Client: The target is the bacterial tRNA threonylcarbamoyladenosine biosynthesis protein TsaE: MATSVSRREVLVSHSEEETRRIAAAFSNDLQPGDVVALYGQLGTGKTRFVQGIGEGLGITHHITSPSFTLIHEYRGGRLPLFHFDLYRIEDVSEFSETGYEEYLYDDGVTCIEWAERMEGLLPDGTENTTVPCINRFFRVVMDYGESESERFITIEEISC

The starting design is a helical minibinder: SAFAVVLAIIYVVQYKRRKKKGLPVEEIKEALLEFLNKVLERLKKEGNEAGVKMVEELIKEVQ

Backbone model:
């Protein structure tokens, strides 16, 4: 099943606060079942982007990347936020303690931090006949800019 | 292969939500089962018993 980029935006951020504001504005478009995959090197602001999504959804506590748990579930806003952080995955047995059963019972937004670790398994706008394309998928790529605090944020909606 | 299991969970959850809403799932079901079986084969080659058990449960949820 072929995929393609149906929408593309490039945004510039000059601070962590601006990254959160960009993500919060983006979150206004999010619907139940949407998947947001975050790509980028360490320090480009992926965690701040997830925090901004949570803020835009009206979740009232901070989103953090834990060192030992794969799935974080956040509630209290317009939609639940399910945050998968792939940075430190080494063993599948961690999944049995993640509470993925709770994830199965509700429609929310899924955020995948460090999605490049899944390269070849996620929709990317190219032909890939083995990748299921079930819900809307957003590819968010974060890059360093020209100055120390500058970041480029590319948001692409991937269609099937 | 841990990454593939995470993706398997996400896809199965999305499949089940779509099915619960009465939306069309036939083509998605076939693609999802094919993906899950490939993940299962990889986990078996790696000797990953916990992963195999999890993916076998996911396959049952789709069937």
């Amino acid at each position: 099943m072929a995929t393609s980029v149906s929408r593309r935006e490039v945004l510039v951020s000059h601070s962590e606060e601006e990254t959160r504001r960009i993500a919060a504005a983006f979150s206004n478009d999010l619907q139940p079942g949407d998947v947001v995959a975050l790509y980028g090197q360490l320090g480009t602001g992926k965690t701040r982007f997830v925090q901004g999504i949570g803020e835009g959804l009206g979740i009232t506590h901070h989103i953090t990347s834990p060192s030992f748990t794969l799935i974080h579930e956040y509630r209290g806003g317009r939609l639940p936020l399910f945050h998968f952080d792939l940075y430190r995955i080494e063993d599948v047995s961690e999944f049995s303690e993640t509470g993925y059963e709770e994830y199965l019972y509700d429609d929310g937004v899924t955020c995948i931090e460090w999605a490049e670790r899944m390269e070849g398994l996620l929709p990317d706008g190219t032909e890939n006949t083995t990748v299921p394309c079930i819900n809307r998928f957003f590819r968010v790529v974060m890059d360093y800019g020209e100055s120390e605090s500058e970041r480029f944020i590319t948001i692409e909606e991937i269609s099937c | 292969s841990a990454f593939a299991v995470v993706l398997a969970i996400i896809y199965v959850v999305q499949y089940k939500r779509r099915k619960k809403k009465g939306l069309p799932v036939e083509e998605i079901k076939e693609a999802l089962l094919e993906f899950l079986n490939k993940v299962l084969e990889r986990l078996k080659k790696e000797g990953n018993e916990a992963g195999v058990k999890m993916v076998e449960e996911l396959i049952k949820e789709v069937q």

How does it sit?

Consultant: Its first helix lies along a largely hydrophobic surface, running from the target's Ile89 and Phe95, past Met118 and Tyr103, to Ile134 and Asp107. The second helix reaches target Pro132 and Ile134, and the third meets Phe95 and Tyr100. All structures and outcomes here come from calculations on the interface, with no experimental measurement.

Client: What about changing the binder's isoleucine 28 to tyrosine and alanine 50 to serine? Ile28 rests against target Ile134, while Ala50 grazes Val92.

Consultant: The pair is predicted to be harmless, but no better, so the start remains the running best. Tyr28 adds target Cys133 and Ser50 stays peripheral, while binder Tyr11 loses its hydrogen bond to the target's Leu121 backbone. Gains and losses may cancel.

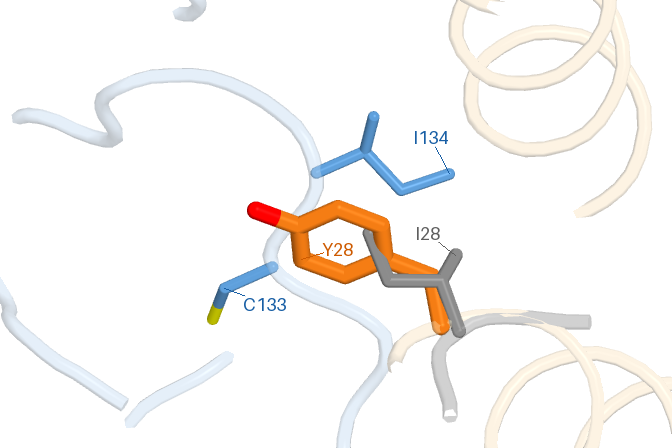
Isoleucine 28 to tyrosine beside target Cys133 and Ile134, with the old side chain gray, the new one orange and target residues blue. The close-ups each come from a single predicted structure, whose polar contacts are dashed; only those that persist from model to model count as bonds in the text.

Client: Take alanine 2 to leucine, phenylalanine 3 to methionine, leucine 7 to isoleucine and tyrosine 15 to phenylalanine. On the target, Ala2 touches Phe95, Phe3 meets Ile89 and Arg117, Leu7 meets Met118, Leu121 and Leu122, and Tyr15 brushes Ile134.

Consultant: This variant scores above the start and becomes the running best. Leu2 now lies along target Ile89 through Val92, and flexible Met3 adds Leu86 and Met118. Positions 7 and 15 keep their partners. Fuller packing at the helix tip probably helps, though no change is isolated.

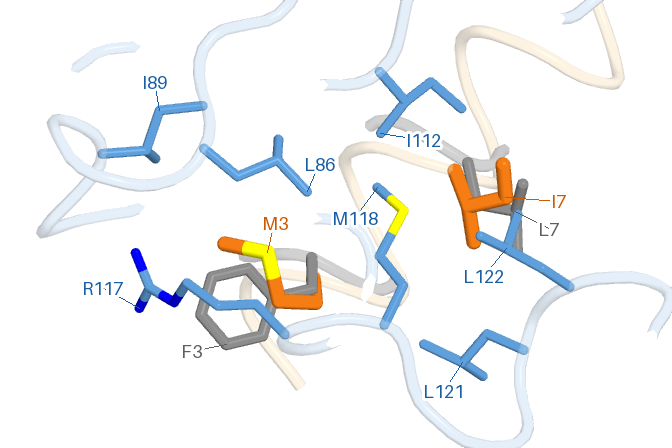
Phenylalanine 3 to methionine and leucine 7 to isoleucine, near target Ile89, Met118 and Leu121.

Client: And methionine 3 to phenylalanine, with leucine 32 to alanine? Met3 has those contacts, while Leu32, in the second helix, only skims target Pro132.

Consultant: That is predicted to be harmful and is dropped. No reliable placement emerges, so contacts cannot explain it. The start accommodated Phe3, which casts some suspicion on shortening Leu32.

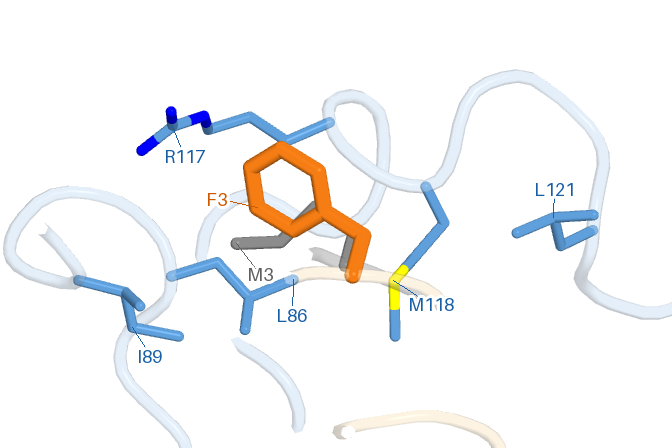
Methionine 3 to phenylalanine among target Leu86, Ile89, Arg117 and Met118.

Client: How about arginine 17 to glycine and alanine 31 to valine? Arg17 forms a salt bridge with target Asp107 and hydrogen-bonds to the Asp106 backbone; Ala31 touches target Met1.

Consultant: The variant scores far below the running best, and its position on the target is uncertain. Glycine removes the side chain and tends to loosen helices, but valine could also contribute.

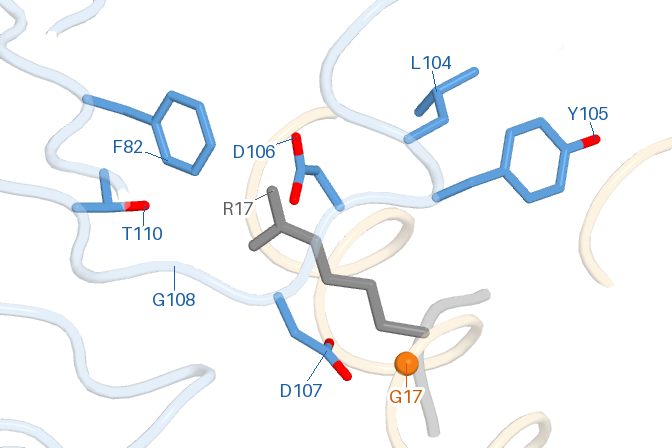
Arginine 17 to glycine near target Asp106 and Asp107.

Client: Consider tyrosine 11 to phenylalanine and arginine 18 to isoleucine. Tyr11 hydrogen-bonds to the target's Leu121 backbone and sits against Pro132 and Ile134. Arg18 hydrogen-bonds to the Ile134 backbone.

Consultant: Together they are predicted to be very harmful, leaving no trustworthy binding mode. Neither new side chain can donate those hydrogen bonds, a plausible cause, though their shares are unknown.

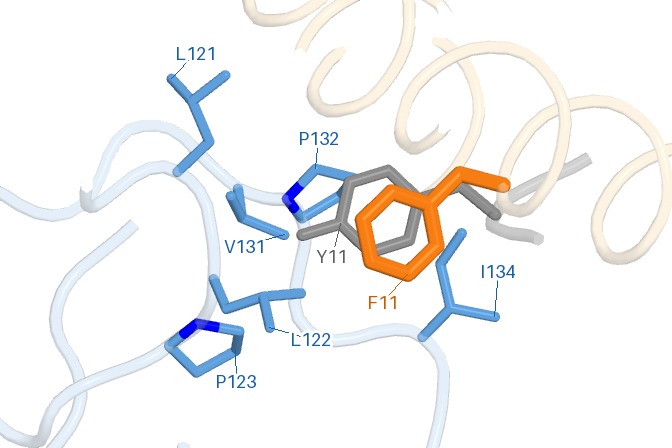
Tyrosine 11 to phenylalanine beside target Leu121, Pro132 and Ile134.

Client: What of leucine 32 to glutamine alone, given the leucine's faint contact with target Pro132?

Consultant: It scores far below the running best, without a dependable arrangement. So light a contact hardly explains that. Leu32 may support the binder's own hydrophobic core, which would also fit the alanine result.

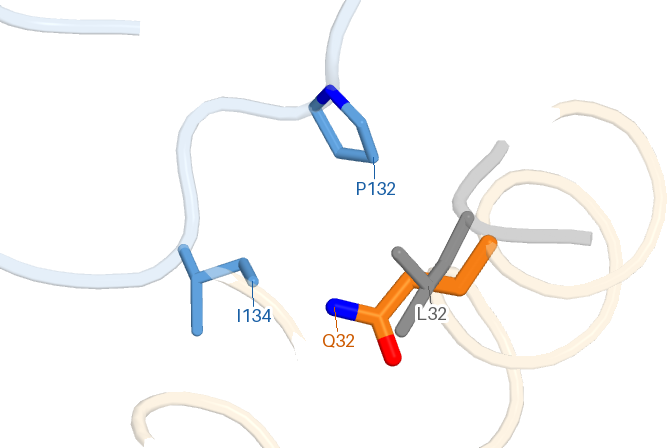
Leucine 32 to glutamine near target Pro132 and Ile134.

Client: And leucine 2 to tyrosine, where the leucine lines target Ile89 through Val92?

Consultant: It scores level with the running best, so leucine stays. Tyr2 keeps those neighbors and hydrogen-bonds to the Ile89 and Glu90 backbones, while binder Met54 loses target Tyr100. New hydrogen bonds at this edge may merely replace bonds to water.

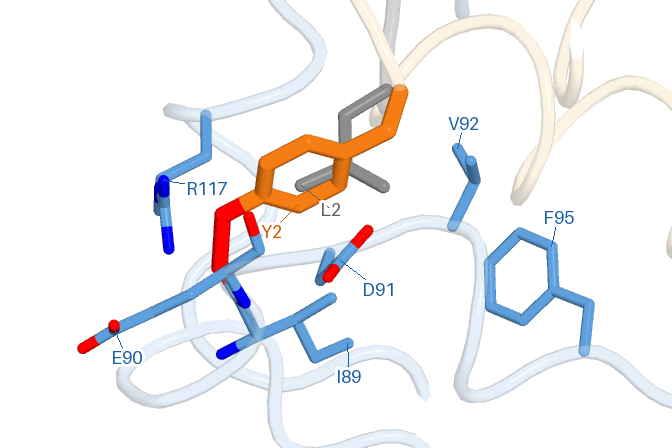
Leucine 2 to tyrosine along target Ile89, Glu90, Asp91 and Val92.

Client: What about valine 13 to alanine? The valine contacts target Leu104.

Consultant: The change is predicted to be helpful and joins the running best. Ala13 touches both Tyr103 and Leu104, and binder Val12 and Leu58 now reach Leu104 too. A small, helix-friendly residue probably lets the binder settle closer.

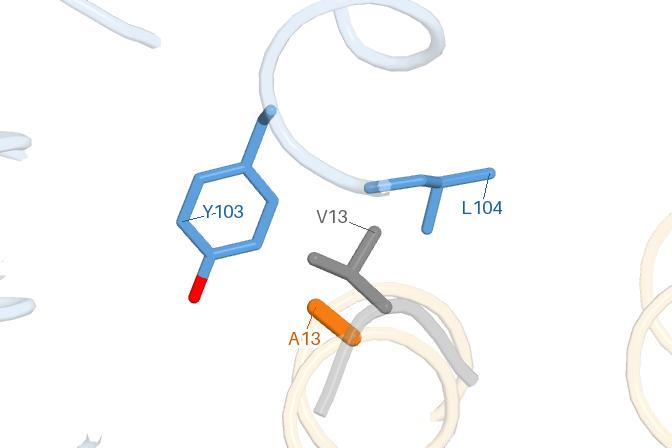
Valine 13 to alanine against target Tyr103 and Leu104.

Client: Suppose we change alanine 13 to isoleucine and lysine 21 to arginine. Ala13 meets target Tyr103 and Leu104; Lys21 hardly reaches Pro32 and Asp107.

Consultant: This scores below the running best. Arg21 gains a salt bridge to Asp107 and hydrogen bonds to Asn135 and the Pro32 backbone. Yet binder positions 9, 10 and 13 all lose target Tyr103. Isoleucine's bulk may prop the helix away, consistent with alanine beating valine.

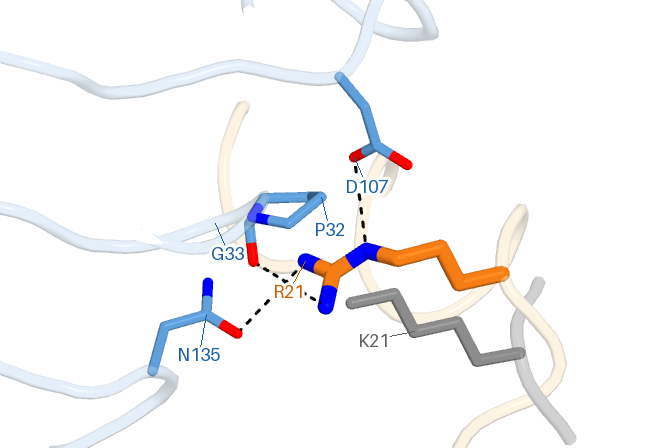
Lysine 21 to arginine near target Pro32, Asp107 and Asn135.

Client: Next, glutamine 14 to leucine, arginine 18 to lysine, lysine 21 to tyrosine and leucine 58 to valine? Gln14 contacts target Val35, Ile134 and Asn135, and Leu58 meets Leu104. Arg18 lightly touches Ile134 and Asn135, as Lys21 does Pro32 and Asp107.

Consultant: The set is predicted to be very harmful, with no convincing fit to inspect. Losing the Gln14 amide beside polar target groups might matter, but any of these changes could be responsible.

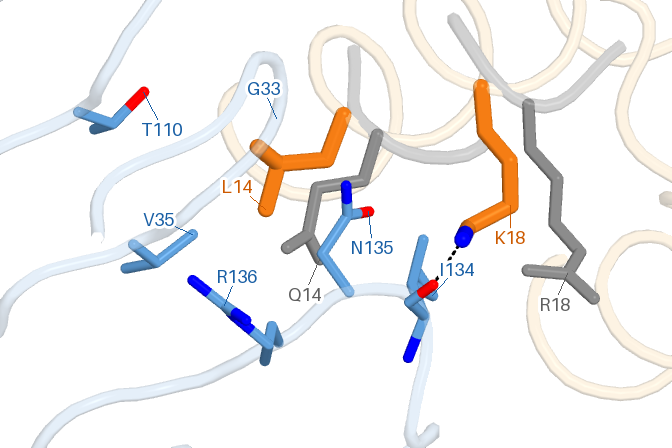
Glutamine 14 to leucine and arginine 18 to lysine, near target Val35, Ile134 and Asn135.

Client: How do isoleucine 10 to methionine and tyrosine 11 to methionine fare? Ile10 nestles among target Phe84, Tyr103, Thr110 and Ile112. Tyr11 has its Leu121 hydrogen bond and contacts Pro132 and Ile134.

Consultant: They score far below the running best. Met10 gains Val35 but loses Phe84 and Thr110, while Met11 stays by Pro132 and Ile134 without the hydrogen bond. Flexible chains probably fill these sites less well than a branched residue and a ring.

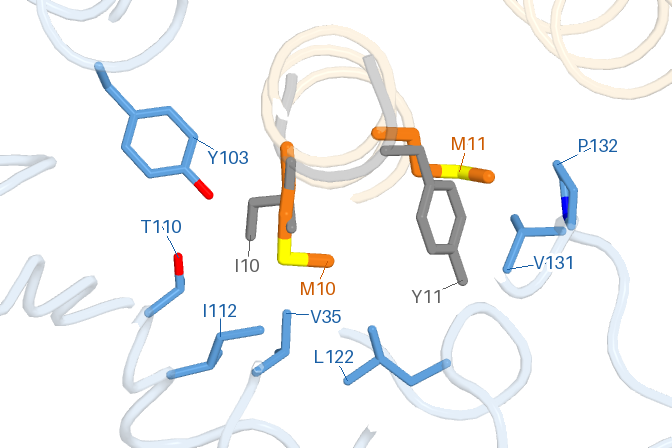
Isoleucine 10 to methionine and tyrosine 11 to methionine, near target Tyr103, Ile112 and Pro132.

Client: Take leucine 2 to tyrosine, lysine 21 to methionine, isoleucine 28 to valine and methionine 54 to arginine. On the target, Leu2 covers Ile89 through Val92 plus Phe95, Lys21 grazes Pro32 and Asp107, Ile28 meets Ile134, and Met54 lies on Phe95 and Tyr100.

Consultant: The combination is predicted to be very harmful. Tyr2 loses Asp91 and Phe95, Met21 makes no lasting contact, and Val28 keeps Ile134. Arg54 trades the aromatic rings for Ser96 and a salt bridge with Glu101. Since Tyr2 alone was harmless earlier, lost hydrophobic cover at position 54 is a reasonable, unproven suspect.

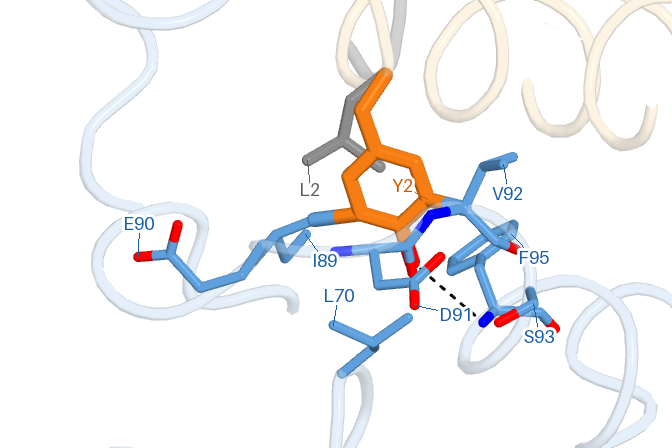
Leucine 2 to tyrosine near target Ile89, Glu90 and Val92.

Client: And isoleucine 9 to valine with alanine 31 to asparagine? Ile9 contacts target Tyr100 and Tyr103, and Ala31 touches Met1.

Consultant: This variant scores above the running best and replaces it. Val9 keeps both tyrosines and adds Phe95, while Asn31 stays on Met1. The smaller valine may fit that aromatic cluster better, though the credit belongs to the pair.

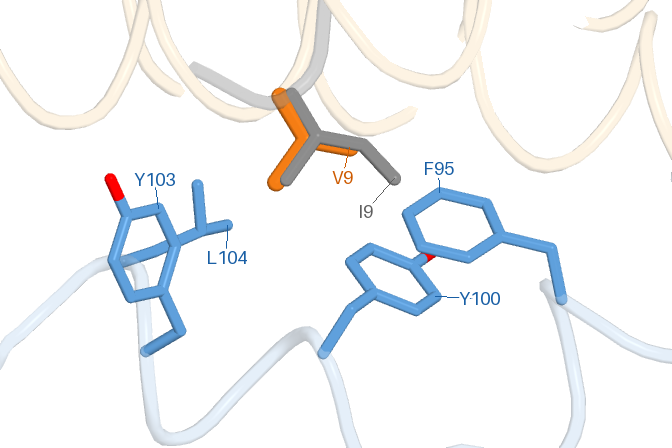
Isoleucine 9 to valine among target Phe95, Tyr100 and Tyr103.

Client: What about lysine 16 to phenylalanine and arginine 17 to tyrosine? Lys16 lies against target Leu104 and Tyr105, and Arg17 against Asp107.

Consultant: The pair is predicted to be helpful and is carried forward. Phe16 keeps the same partners, Tyr17 adds Pro32, and binder Arg18 and Lys20 gain contacts nearby. The rings probably cover this surface better. Given the glycine variant, position 17 may need bulk more than charge.

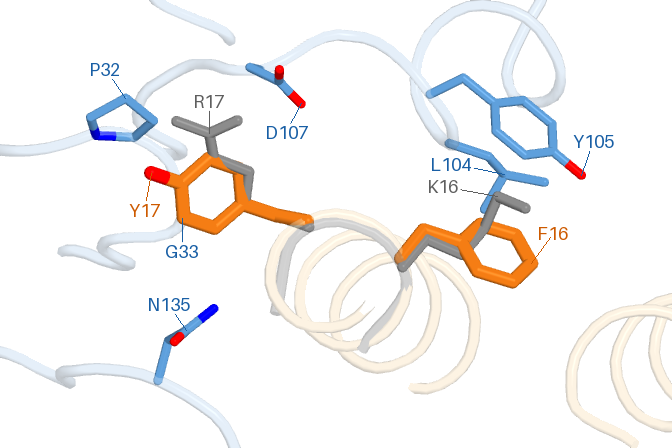
Lysine 16 to phenylalanine and arginine 17 to tyrosine, near target Pro32, Leu104, Tyr105 and Asp107.

Client: How does phenylalanine 35 to tryptophan do? The phenylalanine touches target Leu121 and Pro132.

Consultant: It is predicted to be harmless, without a gain, so Phe35 stays. Trp35 keeps Pro132 but loses Leu121, suggesting that the larger ring finds nothing extra to fill.

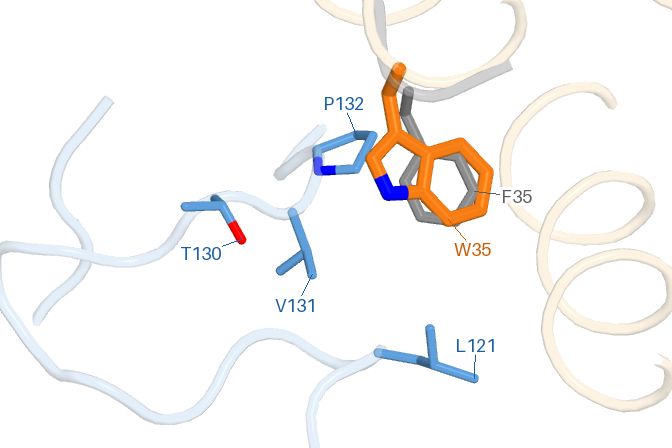
Phenylalanine 35 to tryptophan beside target Leu121 and Pro132.

Client: And phenylalanine 16 to valine with glutamate 27 to proline? Phe16 meets target Leu104 and Tyr105, while Glu27 touches Met1.

Consultant: The variant scores about even with the running best and is not kept. Val16 retains only Tyr105, Pro27 leaves the target, and binder Glu61 gains Tyr105. A ring at position 16 therefore seems dispensable.

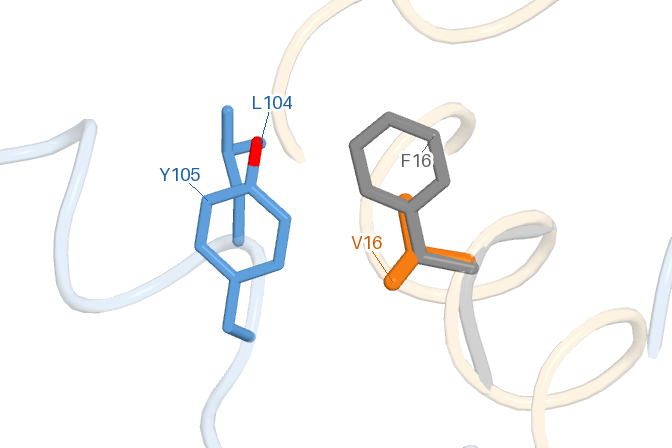
Phenylalanine 16 to valine beside target Leu104 and Tyr105.

Client: Which design comes out best overall?

Consultant: The one carrying Leu2, Met3, Ile7, Val9, Ala13, Phe15, Phe16, Tyr17 and Asn31. It scores far above the start, with a confidently predicted interface: SLMAVVIAVIYVAQFFYRKKKGLPVEEIKENLLEFLNKVLERLKKEGNEAGVKMVEELIKEVQ

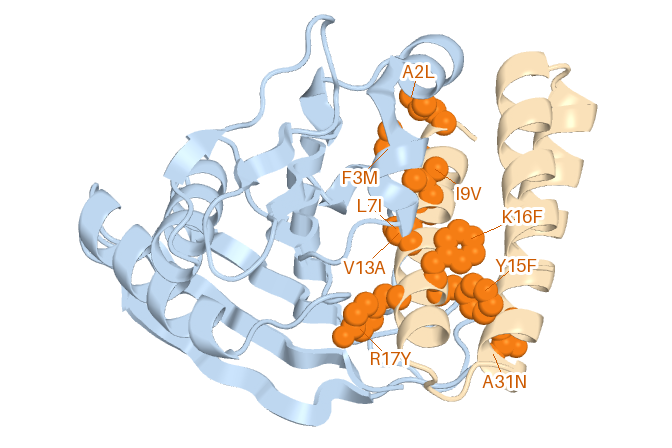
The final complex, with the target pale blue, the binder pale orange and side chains that differ from the start as orange spheres.

Client: What does this target want from a binder?

Consultant: The predictions favor a closely seated, hydrophobic first helix. That means leucine or tyrosine at binder position 2, Met3 and Ile7 around target Met118, and Ile10 against Phe84 and Ile112. Compact residues suit positions 9 and 13, facing target Tyr103. Binder Tyr11 and Gln14 supply hydrogen bonds to the target backbone, with Tyr17 and Arg18 covering the polar end. Behind that helix, they favor keeping Leu32 and Met54 hydrophobic.

They disfavor glutamine at 32 most clearly. From combined changes, they also caution against bulk at 13, glycine at 17, replacing Ile10 or Tyr11, and giving up hydrophobic packing for a salt bridge.